Side-chain substitutions in a minibinder against orotidine 5'-phosphate decarboxylase

A binder for this site on gammaproteobacterial orotidine 5'-phosphate decarboxylase faced a mixed chemical problem: nonpolar side chains, which favor burial, lay beside charged and amide groups, which are costly to strip of water. All structures and outcomes described here were computed, and none was measured in an assay.

Target sequence: MKTKKVHSILHNVIDPSSCRLKIGKEMFTRFGPQFVTQLQQQGFDIFLDLKFHDIPNTVARAVAAAADLGVWMVNVHASGGSRMMRAAKESLSSFGKEAPLLTAVTVLTSMDQSDLH

Starting binder sequence: QFRTETFYRNGRRVRVILYADDRPVAIILRDGNRVLRLYFLDERGRVEQAFWFDRRGRPYRERRYN

A model of the two together, with the target as the first chain:
């Protein structure tokens, strides 16, 4: 195989032409993880915008499941606290550079400050 | 249950239809490797949501239909 060096280079290159697409709770509930896989096969980098918020072990398992799908990005709620967020980040440690980006979402309080009390 | 159907013009991919259980659920308009537009379809086959993509693959417009 005379392509080993070229193959290694291509393995490390991120394709800048990949299309970014956000899939939220509605679409994921309707079509499930296989739909995400199908879109990725068509050249989409998926942000799986489910905003996980649960006890730490549950979120860690959900984030790892998203990583298994090969998504580009996944998020959690920052309001879940440091234990939950740390568990989510630790669940990704075994994926290496194949791990999705992990982000945290904050609640916007400027409109509904009185409803949060 | 998912399958795809790909249409070509002048040897270039121009349209891909995704099916779930034999019902079309998404249409991708493309020019070869470049995605131009994505449509999600409702149960009646009408477009319910559309996304437009720039040359770098970034969505720059989205529309939701009633």
């Amino acid at each position: 195989m005379k392509t080993k060096k070229v193959h290694s280079i291509l393995h490390n290159v991120i394709d800048p032409s990949s299309c970014r697409l956000k899939i939220g709770k509605e679409m994921f509930t309707r079509f499930g993880p296989q739909f995400v896989t199908q879109l990725q096969q068509q050249g989409f980098d998926i942000f799986l915008d489910l905003k996980f918020h649960d006890i730490p072990n549950t979120v860690a398992r959900a984030v790892a499941a998203a990583a298994d799908l090969g998504v580009w990005m996944v998020n959690v709620h920052a309001s879940g606290g440091s234990r939950m967020m740390r568990a989510a980040k630790e669940s990704l440690s075994s994926f290496g550079k194949e791990a999705p980006l992990l982000t945290a979402v904050t609640v916007l309080t400027s409109m509904d400050q009185s409803d949060l009390h | 249950q998912f399958r795809t159907e790909t249409f070509y013009r002048n040897g270039r991919r121009v349209r891909v239809i995704l099916y779930a259980d034999d019902r079309p659920v998404a249409i991708i308009l493309r020019d070869g490797n470049r995605v131009l537009r994505l449509y999600f379809l409702d149960e009646r086959g009408r477009v319910e949501q559309a996304f437009w993509f720039d040359r770098r693959g970034r969505p720059y417009r989205e529309r939701r239909y009633n």

The 66-residue binder laid its β-strands against helical and strand segments of the target. Each design altered the current lead, initially the starting binder, and was ranked against it for predicted binding. Residues belong to the binder unless marked as the target's.

1. The first design combined F2V and R23H. In strand 1, F2 had packed against target Q34, F35 and Q38, while R23 grazed target F31. The pair ranked lower. V2 no longer reached target F35 and H23 made no lasting contact, suggesting that the shorter side chains covered too little of the helix.

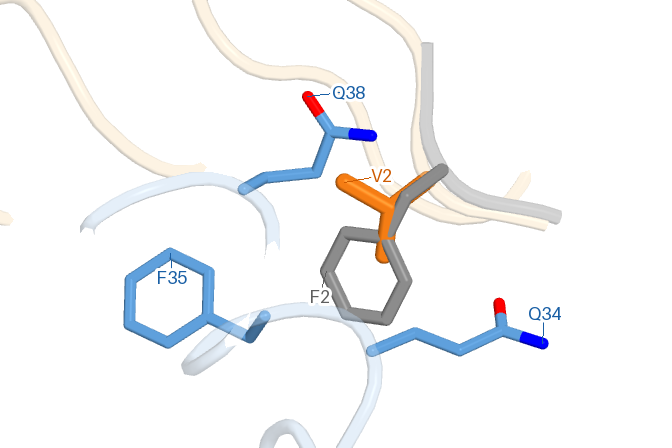
F2V beside target Q34, F35 and Q38, with the old side chain in gray, the new in orange and target residues in blue. Throughout, dashed lines are the polar contacts of just the one model drawn; some don't hold up in repeat predictions, and the text doesn't count them.

2. R30Q replaced a hydrogen-bond donor to the backbone of target Q42, and F53I replaced a strand 5 ring lying on target C19 and F44. The design ranked far lower. It could not be placed reliably on the target, so either loss may have been responsible.

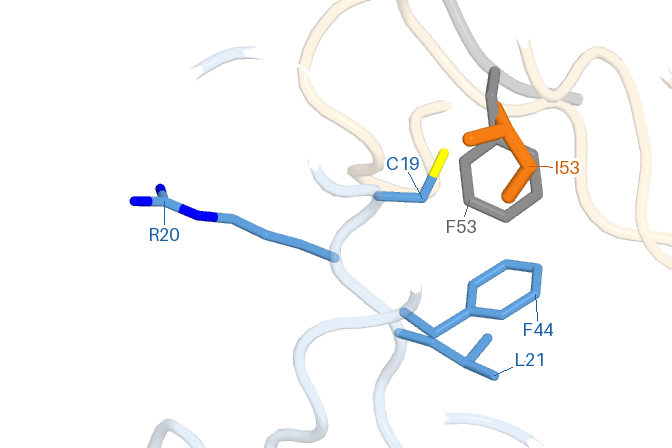
F53I with target C19, R20, L21 and F44.

3. I28S changed a strand 3 residue resting on target Q42 and F44, and R56Y a loop residue brushing target P16, S17 and S18. Together they were expected to hurt greatly. No dependable binding geometry emerged, possibly because the small, polar serine left target F44 poorly covered.

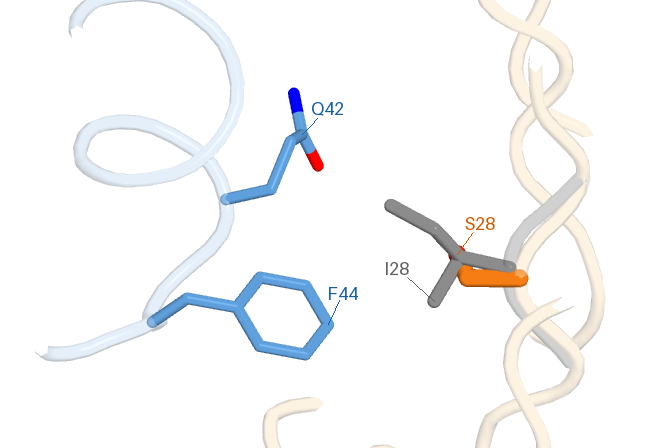
I28S with target Q42 and F44.

4. F40M came with R56Q. In strand 4, F40 had contacted target I23, M27 and F35, whereas R56 only skimmed the target. This design ranked lower. M40 exchanged target I23 for F31, and Q56 grazed target S18; flexible methionine may have filled the space less well than a ring.

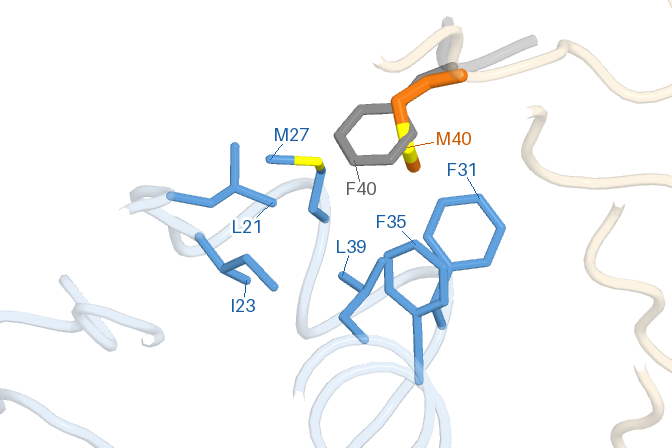
F40M among target L21, I23, M27, F31, F35 and L39.

5. V35I enlarged a strand 4 residue touching target C19 and F44, while Q49E altered one without steady contact. The design ranked higher and became the current lead. I35 additionally reached target G43 and E49 remained uninvolved, so the extra methyl group was the likelier, though unproven, cause.

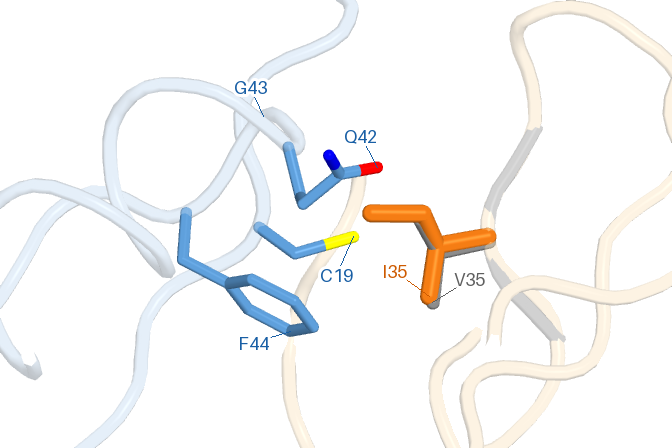
V35I with target C19, Q42, G43 and F44.

6. L38V and F40M altered neighbors on strand 4: L38 had lain against target L21 and F44, and F40 against target I23, M27 and F35. The combination ranked far lower. V38 lost target L21, M40 traded target I23 for L21, and I35 lost target G43. Changing both probably loosened the nonpolar center.

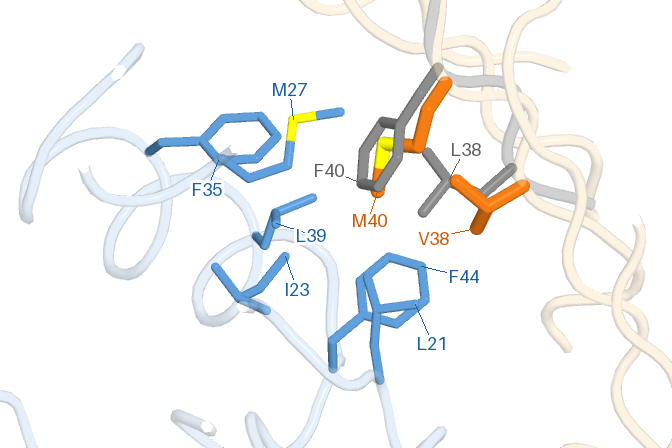
F40M and L38V near target L21, I23, M27, F35, L39 and F44.

7. R58E and P59V changed two loop residues packed on target R20, where R58 also set one positive charge beside another. These substitutions were expected to help, and both entered the current lead. E58 formed a salt bridge with target R20, which V59 scarcely touched. Turning repulsion into attraction plausibly explained the gain.

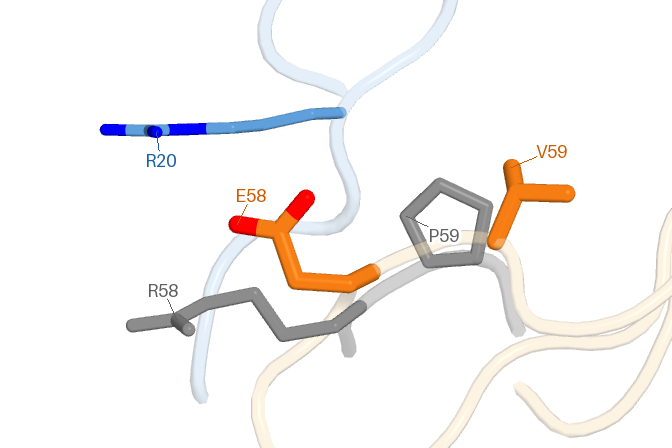
R58E and P59V beside target R20.

8. L18F enlarged a strand 2 residue that grazed target F35, Q38, L39 and Q42, while I35V shortened the one on target C19, G43 and F44. The result ranked lower. F18 packed more closely and nearby residues gained contacts, but V35 lost target G43 and F2 lost target Q38. Those losses may have outweighed the added packing.

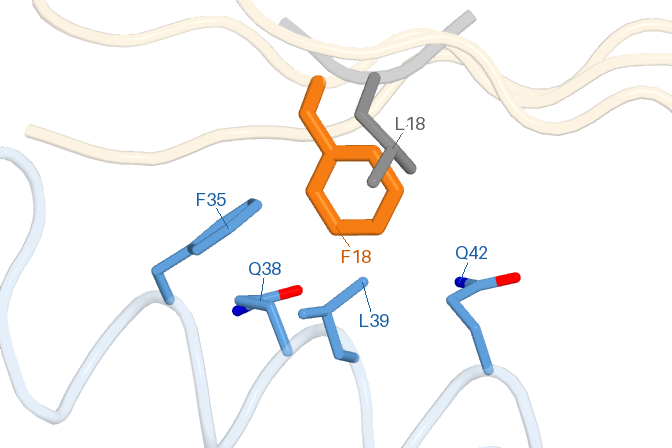
L18F with target F35, Q38, L39 and Q42.

9. N33I and R56N concerned loop residues lightly touching target P16 and S18, respectively. They were expected to hurt. I33 brushed target D15 and P16, and N56 still brushed target S18; such faint contacts did not explain the result.

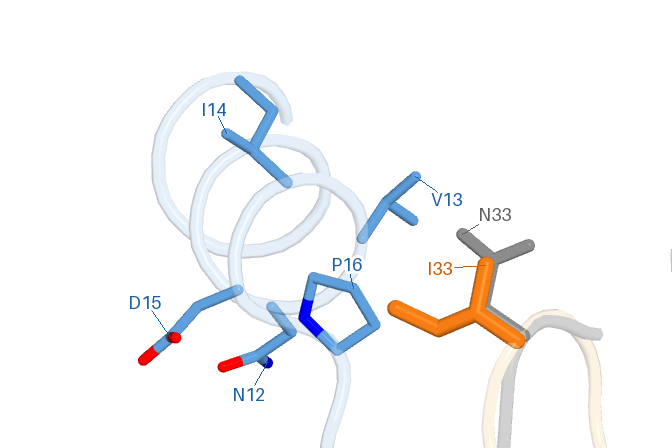
N33I near the target segment from N12 to P16.

10. E48L removed a strand 5 salt bridge to target R30, and E58D shortened the acid paired with target R20. This design ranked higher and took over as the current lead. L48 packed on target M27 and R30, D58 kept the salt bridge, V25 and A26 gained target F35, and F40 gained target L39. Nonpolar packing may have been worth more than the lost ion pair, although neither substitution was tested alone.

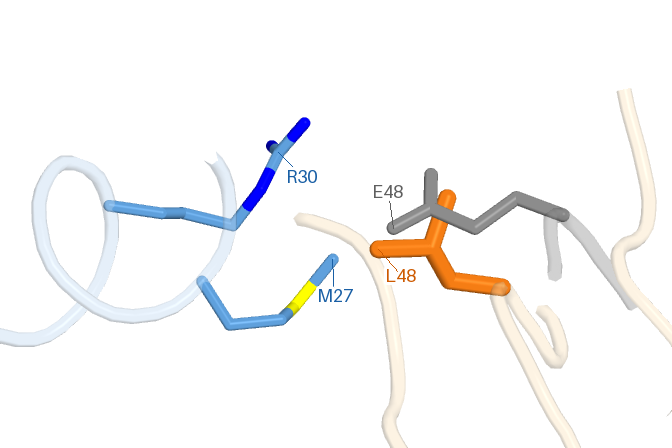
E48L with target M27 and R30.

11. I28Y and L38Y placed tyrosines at two positions touching target F44, the first also meeting target Q42 and the second target L21. The design ranked far lower. Its placement was uncertain, perhaps because two bulky rings could not fit where aliphatic side chains had sat.

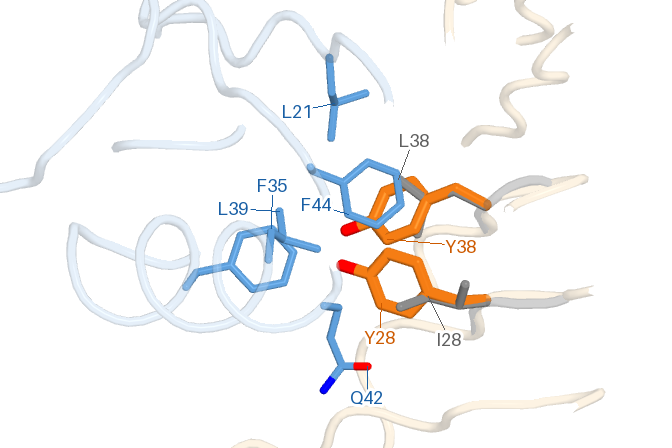
L38Y and I28Y with target L21, F35, L39, Q42 and F44.

12. E49A and V59W replaced residues in marginal contact with target M27 and R20, respectively. A lower ranking followed. W59 spread across target R20, L21 and K22, while A49 still grazed target M27. The broader contact left the decline unexplained, though losing an acid near target R30 may have mattered.

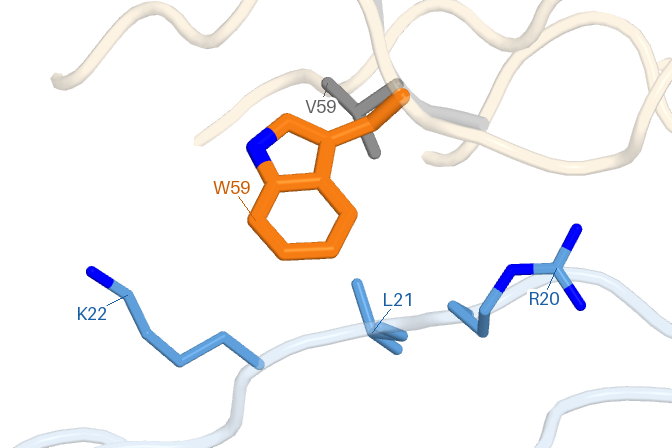
V59W with target R20, L21 and K22.

13. L38V, at the position touching target L21 and F44, was now paired with R55Y, in a loop brushing target P16. The ranking was essentially unchanged, and the current lead was kept. V38 retained both contacts, F40 gained target L21, and Y55 made no steady contact. Valine thus seemed tolerable here, at least with F40 present.

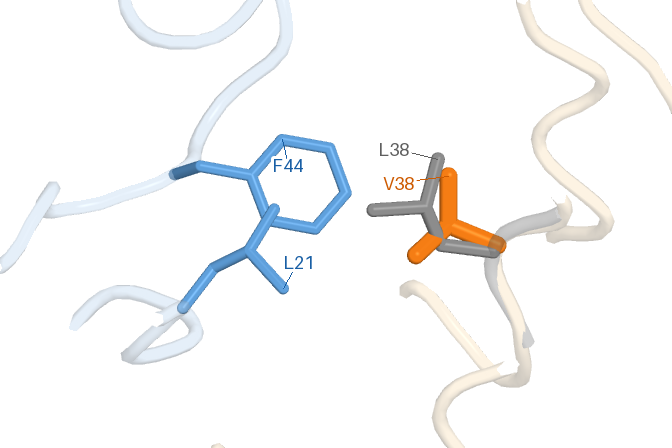
L38V with target L21 and F44.

14. L38S made that same position polar, and E43P changed a loop residue skimming target R30. The pair was expected to hurt. S38 barely reached target F44, F40 shifted from target I23 to L21, and L48 lost target M27, while P43 remained peripheral. Serine was probably too small and polar for this patch.

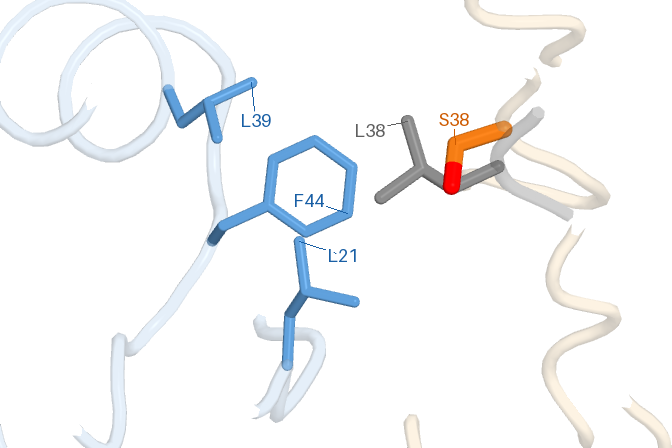
L38S with target L21, L39 and F44.

15. L48Y and E49R altered strand 5, where L48 packed on target M27 and R30, and E49 grazed target M27. This design ranked lower. Both new residues kept those contacts, leaving the cause unclear; tyrosine's bulk or a positive charge near target R30 could have contributed.

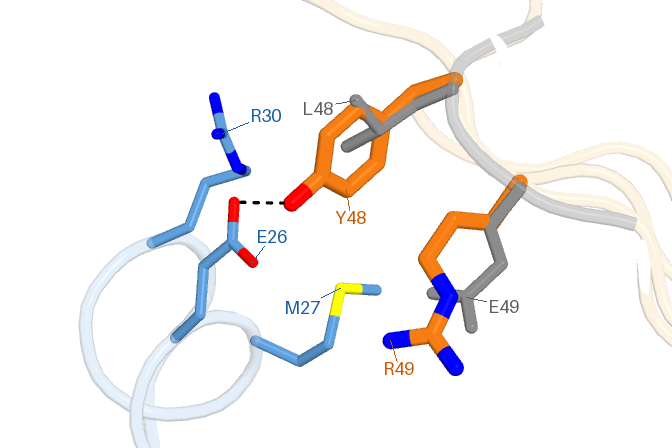
L48Y and E49R near target E26, M27 and R30.

16. L41A trimmed a strand 4 residue just touching target F31, and F53H replaced the ring on target C19 and F44. They were expected to hurt substantially. Both kept their contacts, but I35 lost target G43. Polar histidine may have suited this nonpolar surface poorly, or alanine may have weakened the binder's sheet.

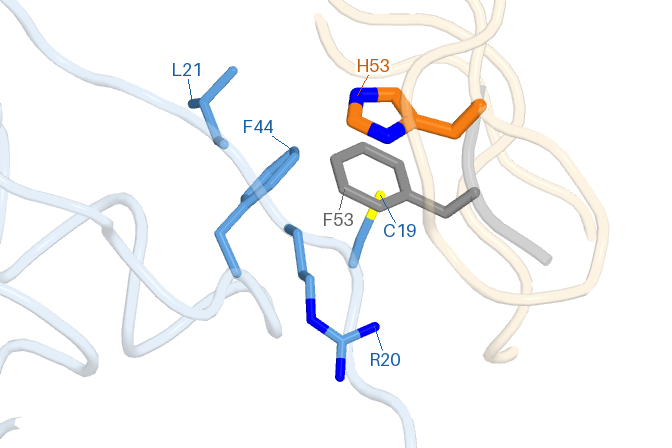
F53H with target C19, R20, L21 and F44.

17. L48Q replaced the leucine on target M27 and R30, and D58E lengthened the partner of target R20. The design ranked lower. Q48 hydrogen-bonded to target R30 but lost target M27, and V25 and A26 lost target F35. E58 kept the salt bridge, though R56 lost a backbone hydrogen bond to target R20. This was consistent with a preference for leucine at 48, aspartate at 58, or both.

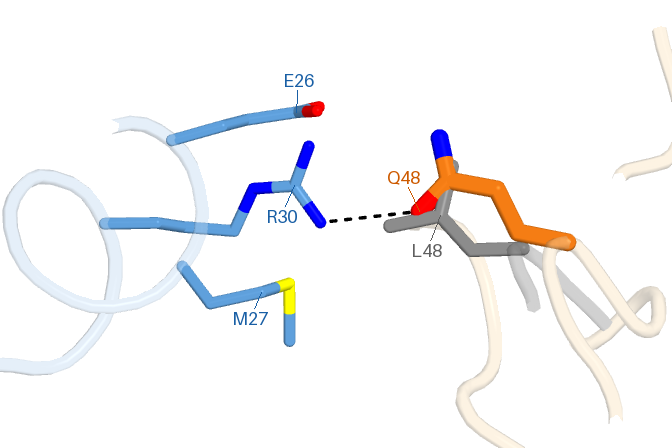
L48Q with target E26, M27 and R30.

18. R55N changed a residue brushing target P16, and D58P removed the acid paired with target R20. This variant ranked far lower. The binder shifted: the salt bridge vanished, as did the backbone hydrogen bonds from R56 and G57 to target R20, and R63 replaced R64 opposite target E26. Proline, uncharged and rigid, probably disrupted the loop's fit.

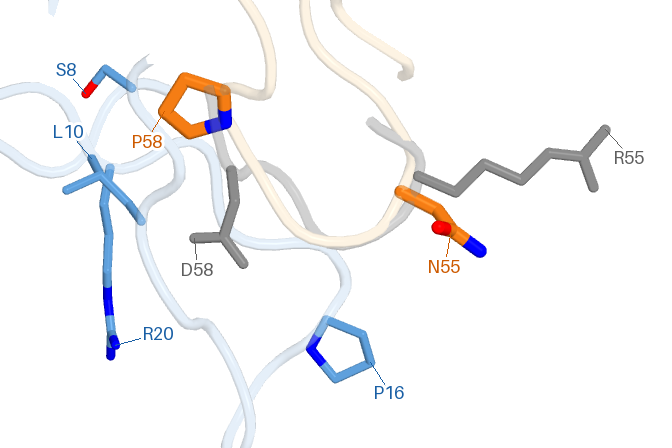
D58P and R55N with target S8, L10, P16 and R20.

19. F2E and F40L replaced two rings, the first on target Q34, F35 and Q38, the second on target I23, M27, F35 and L39. They were expected to hurt severely. No reliable arrangement of the complex was found, perhaps because both rings covering target F35 had gone.

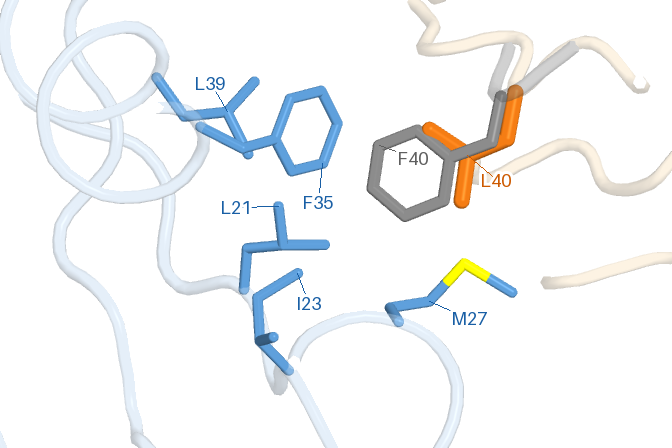
F40L among target L21, I23, M27, F35 and L39.

Design 10 was the best overall, carrying V35I, E48L, Q49E, R58D and P59V. It ranked far higher than the starting binder, and its interface was predicted with confidence.

Final binder sequence: QFRTETFYRNGRRVRVILYADDRPVAIILRDGNRILRLYFLDERGRVLEAFWFDRRGDVYRERRYN

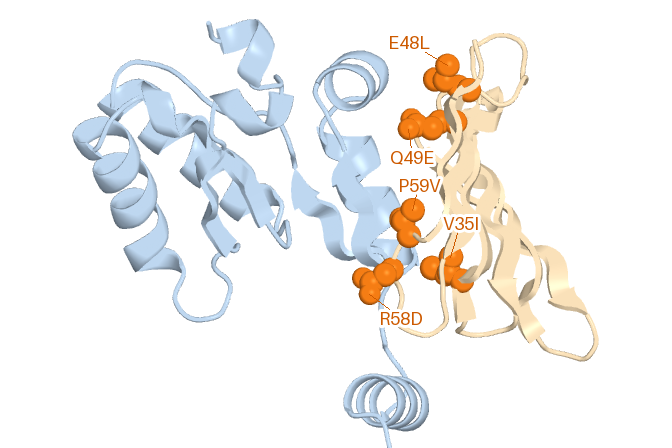
The final complex, with the target in pale blue, the binder in pale orange and side chains differing from the start as orange spheres.

Because substitutions came in pairs, preferences at single positions remained inferences. The predictions favored continuous nonpolar coverage: F2 and F40 around target F35, supported by V25 and A26; I28, I35, L38 and F53 around target F44; and F51 on target L21. Position 38 appeared to accept valine, and leucine at 48 suited target M27 and the aliphatic stem of target R30.

At the margins, the predictions favored an acid at 58, aspartate in the best design, facing target R20 beside backbone hydrogen bonds from R56 and G57. Binder R30 bonded to the backbone of target Q42, and R64 paired with target E26. They argued against replacing the phenylalanines at 2, 40 and 53, putting serine or paired tyrosines at 28 and 38, or placing arginine or proline at 58. Larger rings at 18 and 59 added contacts, but the designs carrying them ranked lower.